# A nanobody against a Clostridiaceae TetR regulator

An aspartate on a helix near the N-terminus is the landmark of this site on a TetR-family regulatory protein from Clostridiaceae: it places a negative charge right beside a hydrophobic patch. Every structure and binding effect described here was computed, not measured.

Target sequence: MPKKTFFYLQKEKQDRIIDSAILQFSKVHYNKVTIDSIVEGAKIPKGSFYQYFKNKDDLYEYIFSQIGDEKKEVIENLRKNIGKINFKEYVIMMLQEGQKYEEKDVTLLELKSKFINQCPQELRKKILKNEIAKSYMLLEDIITDYINKGELRKDLKVDKAAYMITSCIISLENYDGVEKFEEIISDILDILINGIK

Starting nanobody: QVQLVESGGGLVQAGGSLRLSCAASGRTDSIRRMGWFRQAPGKEREFVAVVYLAIGGTDYAHSVKGRFTISRDNAKNTVYLQMNSLKPEDTAVYYCAVSLRLLGPSSFPYWGQGTQVTVSS

Predicted structure:
């Protein structure tokens, strides 16, 4: 995460640093991205990088945090639909909106690909933990809203339900089925909502 | 508000070249990215190219890399798309768009009216 000095920079300089880093991390193998390349692209002195970030991992982590916050904002706008759709429909719509957010931006698709395939395991786990926490909070709130509507059981362990749904979503890339994404999620949600007895 | 005006579309033979322009006006001080999208008949609108105004960095769809070049003027209010080695598959309406956000297609709130590019075989 950035040092406090980063946030005192003029927005234009913040933007140069972030935009340079996004381009490097999207186009270059993670292990080959250098601080020198980032500062050159941002047109800042090499030494000033360390005034703002501890290392390239801090900057990488911050970029994914910002992307996650923007995605969260888009998804939060869906809460207006709570009275109009059921819980299962809401979760599917939330995932569809998240996927749309990512699929039509080439830079974001390349960042995601490199995150999955080239990011060091410890850094990937740290970033996922932070971004997964945002998903837990969103789902806990929505589950609570649907409990209050009477659609979900009052005795539901909300934190565990949010954990199960989030865990299934995160692991979908490892699911070896041929079904469409929406079909897989719908089946999983049906099992979760109805139980296995 | 931001207003966008595209120009430079037309009819060209395969292998030919065109240069598109997009002039931005209005409240341009918040623009982070300017880009080009295209929509062929019966297809969804797709990303073509983007320039990051703060640093001048660029990115491209895989289908146009090496053939198309996005660039900007020094005032950062006009962007260009140089299209070389055009193919019939490049036939589409080309739209200029601006982004006030870091990433994501939902971050392109302002669009031009589009300019037709037709590539004959």
């Amino acid at each position: 995460m950035p040092k406090k000095t980063f946030f005192y920079l003029q927005k234009e300089k913040q933007d140069r640093i972030i935009d340079s880093a996004i381009l490097q991390f999207s186009k270059v193998h993670y292990n080959k991205v250098t601080i020198d390349s980032i500062v050159e692209g941002a047109k800042i002195p090499k030494g000033s990088f360390y005034q703002y970030f501890k290392n390239k991992d801090d900057l990488y982590e911050y970029i994914f945090s910002q992307i996650g916050d923007e995605k969260k904002e888009v998804i939060e706008n869906l809460r207006k639909n709570i009275g109009k759709i059921n819980f299962k429909e809401y979760v599917i719509m939330m995932l569809q909106e998240g996927q749309k957010y990512e699929e039509k931006d080439v830079t974001l698709l390349e960042l995601k690909s490199k995150f999955i395939n080239q990011c060091p395991q410890e850094l990937r786990k740290k970033i996922l933990k932070n971004e997964i926490a945002k998903s837990y909070m969103l789902l806990e709130d929505i589950i609570t809203d649907y409990i209050n509507k009477g659609e979900l059981r009052k005795d539901l362990k909300v934190d565990k339900a949010a954990y199960m749904i989030t865990s299934c979503i995160i692991s979908l890339e490892n699911y070896d089925g041929v079904e469409k994404f929406e079909e897989i999620i719908s089946d999983i949600l049906d099992i979760l909502i109805n139980g296995i007895k | 508000q931001v207003q966008l005006v595209e120009s430079g579309g037309g009819l060209v033979q395969a292998g030919g070249s065109l240069r598109l322009s997009c002039a931005a006006s209005g409240r341009t001080d918040s623009i982070r990215r300017m880009g080009w999208f295209r929509q062929a008949p019966g297809k969804e609108r797709e990303f073509v190219a983007v320039v990051y105004l703060a640093i001048g960095g660029t990115d491209y769809a895989h289908s146009v890399k090496g053939r198309f070049t996005i660039s900007r003027d020094n005032a950062k209010n006009t962007v260009y798309l140089q299209m070389n080695s055009l193919k019939p598959e490049d036939t589409a309406v080309y739209y200029c768009a601006v982004s006030l956000r870091l990433l994501g297609p939902s971050s392109f709130p302002y669009w031009g009216q589009g300019t037709q590019v037709t590539v004959s075989s």

Numbering runs sequentially along each chain rather than by an antibody scheme. That aspartate, target Asp19, formed a salt bridge with CDR1's Arg32 and lay against Tyr52 and Ile55 of CDR2. From CDR3, Leu102 and Leu103 reached a patch including target Ile18, Ile22, Ile67 and Leu108. Each design made replacements in the baseline, the best nanobody so far.

## The CDR3 flank and CDR2

Ser106Arg, in CDR3, shifted predicted binding upward. The serine had only grazed target Val74 and Tyr101, whereas arginine rested against Val74, and the binder's Leu103 gained a backbone hydrogen bond to target Glu70. A long, positive side chain plausibly suited this acidic neighbourhood. The design became the baseline.

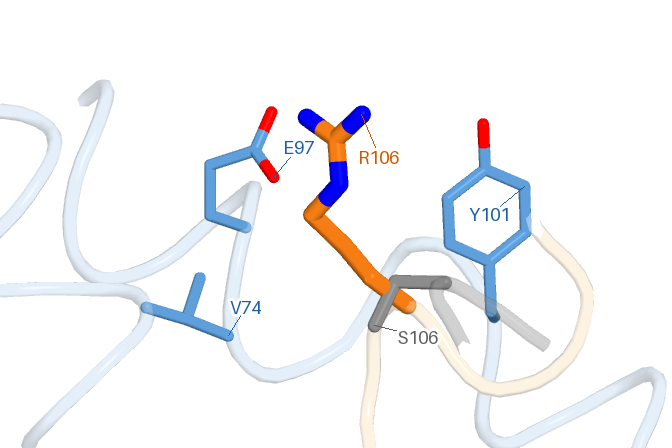
Ser106Arg near target Val74, Glu97 and Tyr101, with the old side chain gray, the new one orange and target residues blue. Throughout, dashed lines are the polar contacts of just the one model drawn; the text follows the consensus of the predictions, so the two can differ.

Ile55Asn/Gly104Leu/Pro105Phe was a large predicted setback and was dropped. CDR2's Ile55 had lain along target Arg16, Asp19 and Ser20, while in CDR3 Gly104 skirted the surface and Pro105 touched target Val74. No reliable pose emerged. The added CDR3 bulk may have crowded the interface, but no replacement could be singled out.

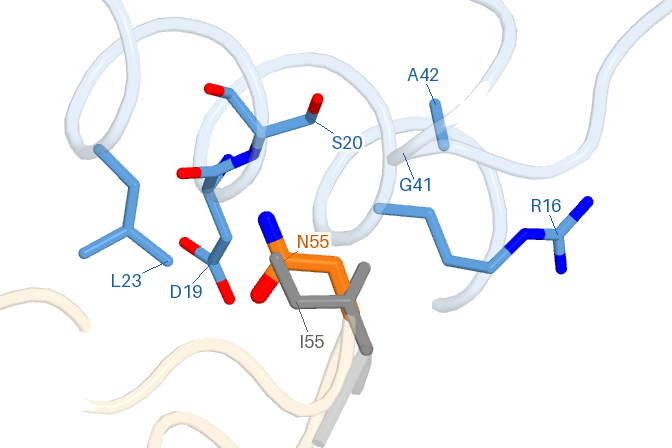
Ile55Asn laid onto the earlier pose, near target Arg16, Asp19, Ser20 and Leu23.

With Tyr52Phe/Ala54Ser/Pro105Ala, the modelled binder held the target more firmly. Phe52 added target Ile22 to the tyrosine's contacts with Asp19 and Leu23, and Ser54 hydrogen-bonded to target Asp19. Ala105 gave up target Val74 but made a main-chain hydrogen bond with target Tyr101, perhaps helped by the amide hydrogen that proline lacks. The Leu103 backbone also switched from target Glu70 to Tyr101. All three replacements were carried forward.

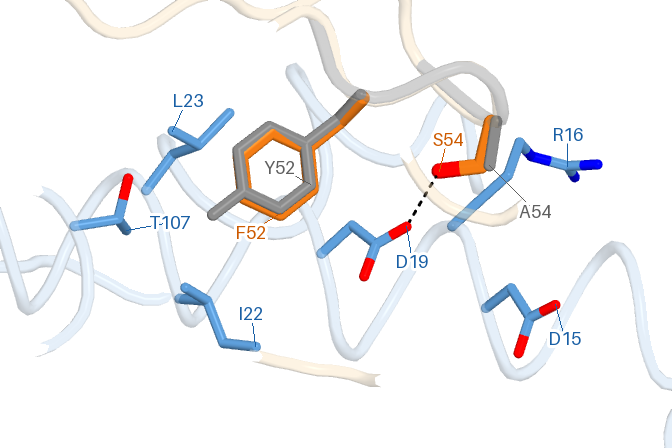
Tyr52Phe and Ala54Ser beside target Asp15, Arg16, Asp19, Ile22 and Leu23.

For Gly104Asn, the predicted binding outlook was strongly negative. The glycine's backbone hydrogen bond to target Asp105 disappeared, and asparagine merely brushed that residue and its surroundings. This turn of CDR3 probably needed glycine's small size or conformational freedom, and glycine stayed.

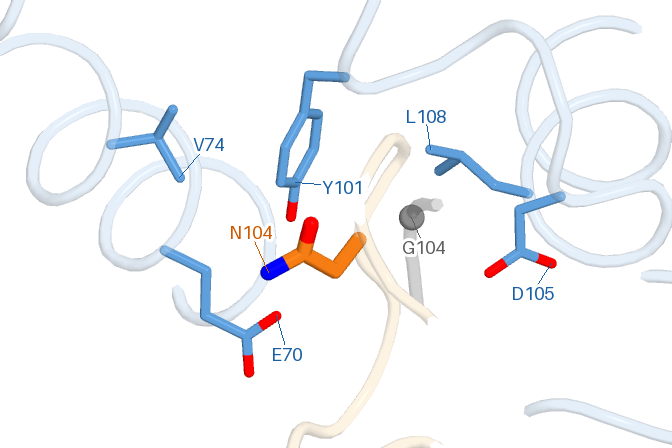
Gly104Asn among target Glu70, Val74, Tyr101, Asp105 and Leu108.

Ser54Gln/Ile55Thr/Gly57Ala, all in CDR2, sent predicted binding sharply downward, and the baseline stood. Ser54 had bonded to target Asp19, Ile55 had spanned the helix from target Arg16 to Leu23, and Gly57 had hardly reached the target. Glutamine may have been too long for the serine's niche, though without a trustworthy pose that remained conjecture.

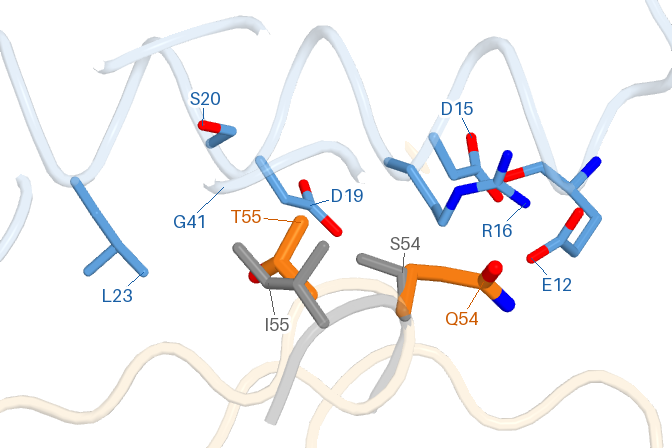
Ser54Gln and Ile55Thr laid onto the earlier pose, near target Asp15, Arg16, Asp19 and Leu23.

## Around target Ile22 and Leu23

Ser30Asp/Phe52Trp/Leu102Ile was a predicted setback and was not kept. Position 30 in CDR1 made no lasting contact either way, and Trp52 met the same target residues as phenylalanine. Ile102 retained the leucine's contacts with target Ile22 and Gln66 and leaned more on Glu70. The contacts did not explain the loss.

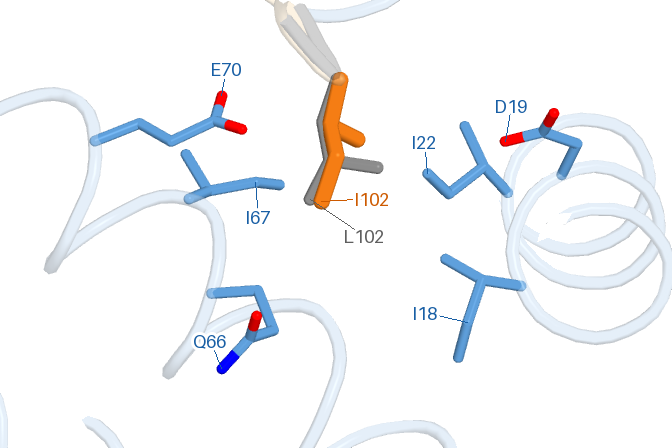
Leu102Ile among target Ile18, Ile22, Gln66, Ile67 and Glu70.

With Phe52Tyr alone, the binder was predicted to hold the target far less firmly. The ring still met target Asp19 and Leu23 but lost Ile22. Since the only chemical difference was a hydroxyl, I infer that a polar tip was costly at this largely hydrophobic spot. Phenylalanine remained.

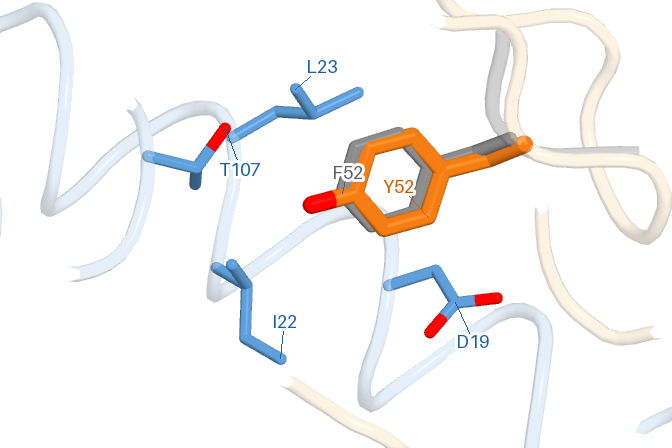
Phe52Tyr beside target Asp19, Ile22, Leu23 and Thr107.

The computed outlook for Ile31Val/Ile55Val was positive. Position 31 in CDR1 had no steady partner before or after. Val55 kept target Arg16 but surrendered the isoleucine's contacts with Asp19, Ser20 and Leu23, so the contacts offered no reason for the gain. Both valines entered the baseline.

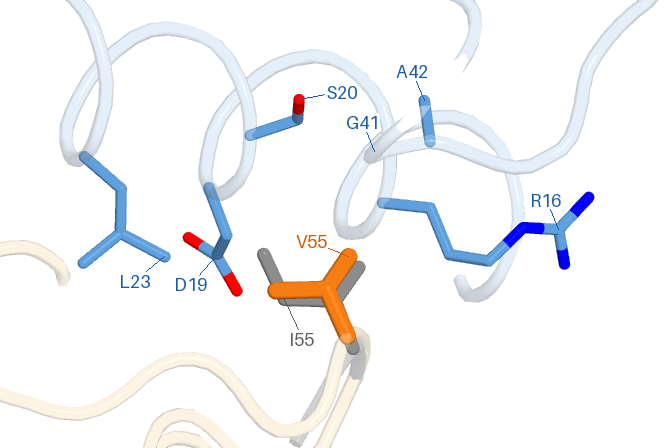
Ile55Val near target Arg16, Asp19, Ser20 and Leu23.

## The CDR3 tip and its neighbours

Val55Pro/Leu102Ala/Leu103Ser drove predicted binding steeply downward and was discarded. Val55 had touched target Arg16, and the leucines together had covered target Ile18, Ile22, Ile67 and Leu108. The design could not be placed with confidence. Shortening both leucines presumably removed much of the hydrophobic contact, although proline may also have distorted CDR2.

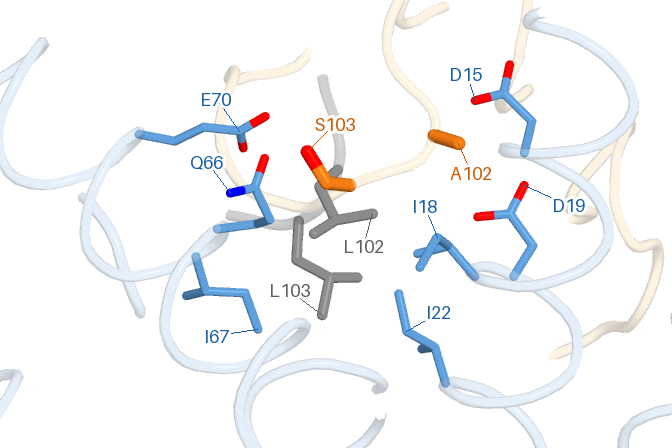
Leu102Ala and Leu103Ser laid onto the earlier pose, near target Ile18, Ile22, Gln66 and Ile67.

Arg101Lys/Ser107Asn/Pro109Ala, all in CDR3, was a predicted improvement. Lysine preserved the arginine's contact with target Glu70 and its salt bridge to Glu73. Asn107 hydrogen-bonded to target Tyr101, where serine had found no steady partner, while position 109 stayed out of contact. Val55 also regained target Asp19. The new hydrogen bond may have helped, but it was not tested separately, and the three were adopted together.

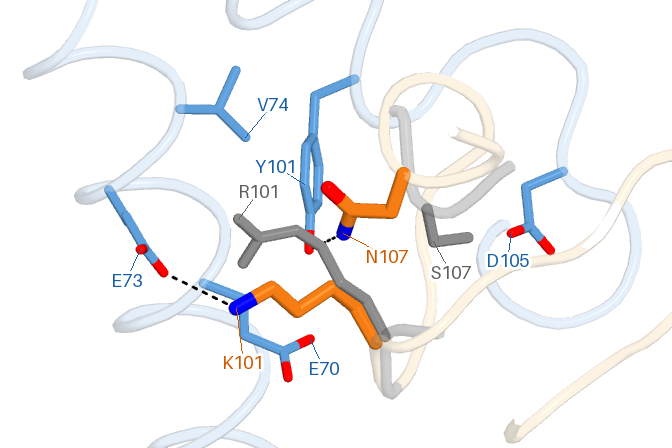
Arg101Lys and Ser107Asn near target Glu70, Glu73, Val74 and Tyr101.

With Phe52Val/Leu103Glu, the modelled grip on the target was much weaker, and no credible pose was found. Both original side chains had met target Ile22 and Thr107, with Leu103 also reaching Ile67 and Leu108. Removing the ring while pushing a carboxylate into a hydrophobic patch flanked by acids probably cost too much. The baseline was unchanged.

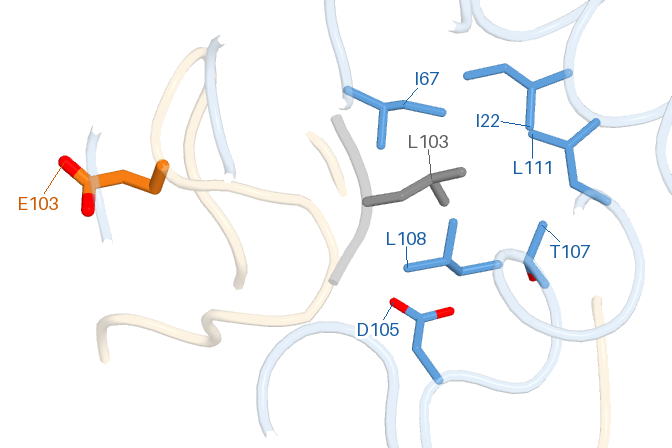
Leu103Glu laid onto the earlier pose, among target Ile22, Ile67, Asp105 and Leu108.

For Phe52Tyr/Leu103Val/Arg106Tyr, the predicted outlook was very poor, and it too was set aside. Tyr52 kept all the phenylalanine's partners here, so losing target Ile22 could not be the whole story of the hydroxyl. Val103 no longer reached target Ile22 or Thr107, and Tyr106 lay against target Glu97 without the salt bridge arginine had by then formed. Asn107's hydrogen bond also went. The tyrosine at 52, already costly by itself, may account for much of the drop.

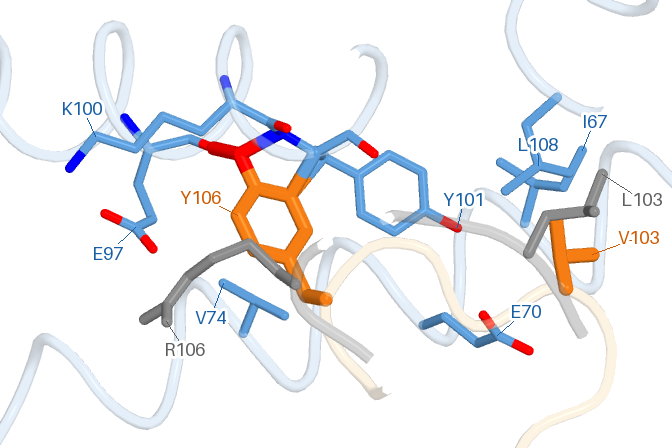
Leu103Val and Arg106Tyr near target Ile67, Glu97, Lys100, Tyr101 and Leu108.

## The edges of the site

Val55Ser/Arg106Ser left predicted binding essentially level. Ser55 lost target Arg16 but made a backbone hydrogen bond to Asp19. Ser106 still touched target Lys100, giving up Tyr101 and the salt bridge to Glu97. Either these positions were fairly tolerant by this stage or the effects cancelled. The baseline kept valine and arginine.

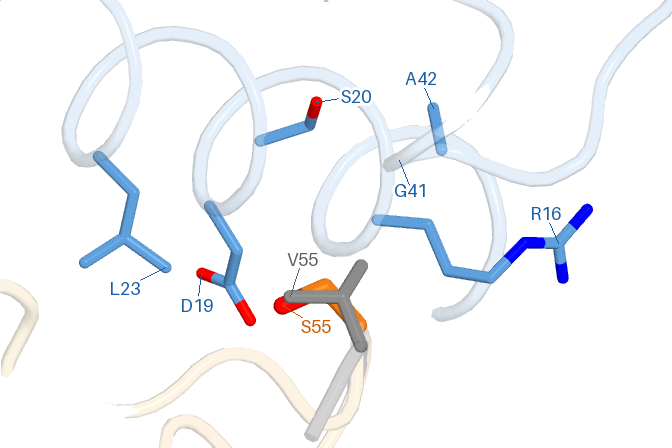
Val55Ser near target Arg16, Asp19, Ser20 and Leu23.

Phe52Tyr/Val55Ile/Ala105Ser was a major predicted setback and went no further. Tyr52 hydrogen-bonded to target Thr107 but lost Ile22, while Ile55 recovered target Ser20 and Leu23. Ser105 turned to target Glu103 and Lys104, and the hydrogen bonds from binder positions 103, 105 and 107 to target Tyr101 all vanished. That loss and the hydroxyl at 52 were both plausible causes.

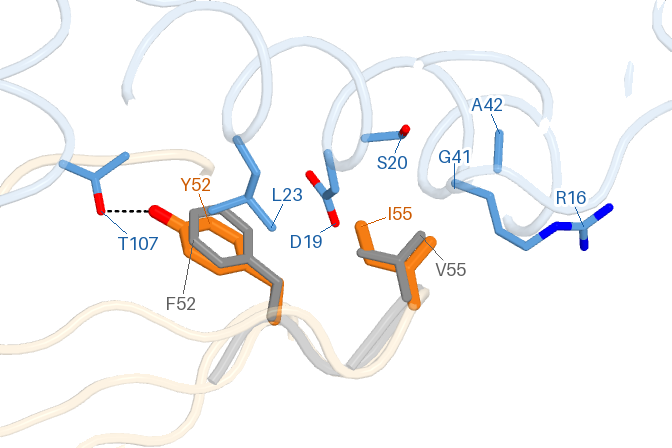
Phe52Tyr and Val55Ile near target Arg16, Asp19, Ser20, Leu23 and Thr107.

## The hydrophobic patch and the acidic helix

With Leu103Ser alone, the binder was predicted to hold the target less firmly. Serine kept target Ile67 and hydrogen-bonded to Glu70, but lost Ile22, Thr107, Leu108 and the backbone bond to Tyr101. Neighbouring Gly104 also released target Asp105. Polar bonds apparently could not repay the lost hydrophobic packing, so leucine was retained.

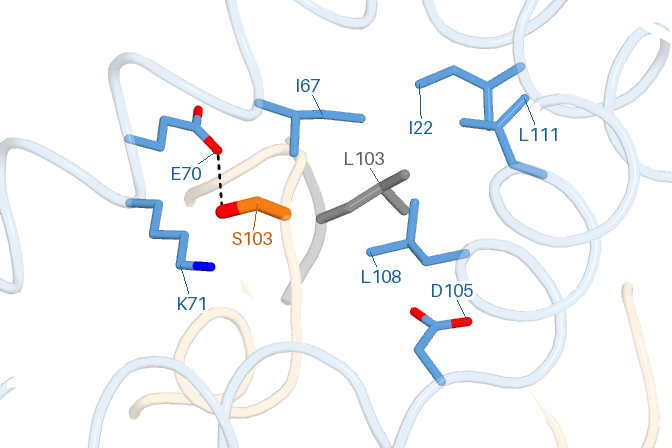
Leu103Ser among target Ile22, Ile67, Glu70, Asp105 and Leu108.

The computed outlook for Lys101Asn/Leu103Trp/Ala105Lys was decidedly negative. Neutral Asn101 forfeited the salt bridge to target Glu73, and Lys105 lost the main-chain bond with target Tyr101. Trp103 reached target Leu111 but left Ile22 and Thr107, while Leu102 came away from target Ile18 and Gln66. The bulky indole may have displaced the loop, though the other replacements could share the blame. None was kept.

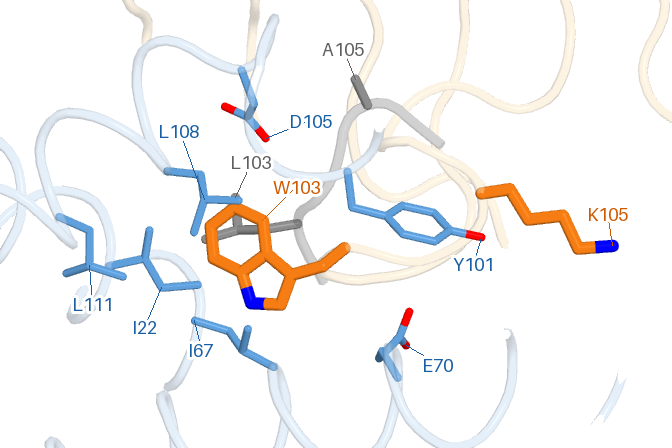
Leu103Trp and Ala105Lys near target Ile22, Ile67, Tyr101, Leu108 and Leu111.

Arg32Tyr, in CDR1, moved predicted binding far downward and left no dependable pose. Arginine had formed salt bridges with target Asp15 and Asp19, despite the like charge of target Lys11 nearby. A neutral ring could not supply that pairing, which suggests it anchored this end of the interface. Arginine stayed.

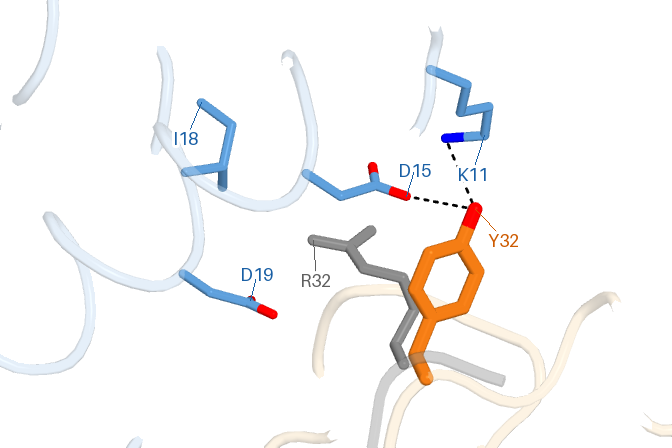
Arg32Tyr beside target Lys11, Asp15, Ile18 and Asp19.

## What the target asks of a binder

The best design overall was the baseline established by Arg101Lys/Ser107Asn/Pro109Ala, which also carried Ile31Val/Tyr52Phe/Ala54Ser/Ile55Val/Pro105Ala/Ser106Arg. It had a confidently modelled interface and far better predicted binding than the starting nanobody.

Final nanobody: QVQLVESGGGLVQAGGSLRLSCAASGRTDSVRRMGWFRQAPGKEREFVAVVFLSVGGTDYAHSVKGRFTISRDNAKNTVYLQMNSLKPEDTAVYYCAVSLKLLGARNFAYWGQGTQVTVSS

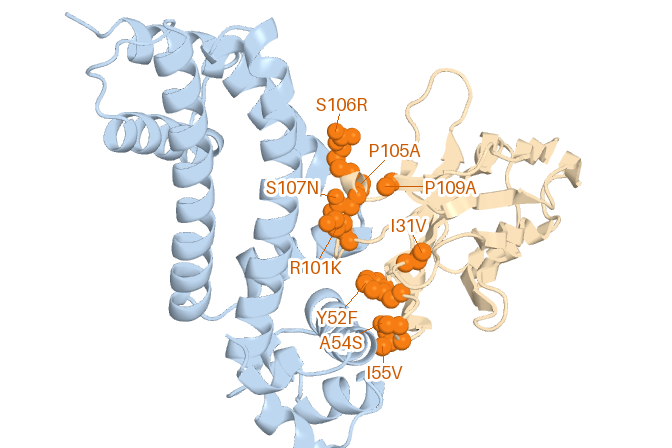
The final complex, with the target pale blue, the binder pale orange and side chains differing from the start as orange spheres.

The predictions favor a hydrophobic centre ringed by complementary charges. On the binder, that means phenylalanine at 52 against target Ile22 and Leu23, and leucines at 102 and 103 over target Ile18, Ile22, Ile67 and Leu108. They favor arginine at 32 for target Asp15 and Asp19, and glycine at 104 for the backbone bond to target Asp105.

Less certainly, they favor a positive residue at 101 facing target Glu73, serine at 54 for target Asp19, and alanine at 105 and asparagine at 107 bonding to target Tyr101, all evidence from grouped replacements. Valine at 55 and arginine at 106 served well but appeared replaceable as a pair. The changes that the predictions most clearly argue against are a hydroxyl on the ring at 52, a small polar residue at 103, a side chain at 104 and loss of the charge at 32.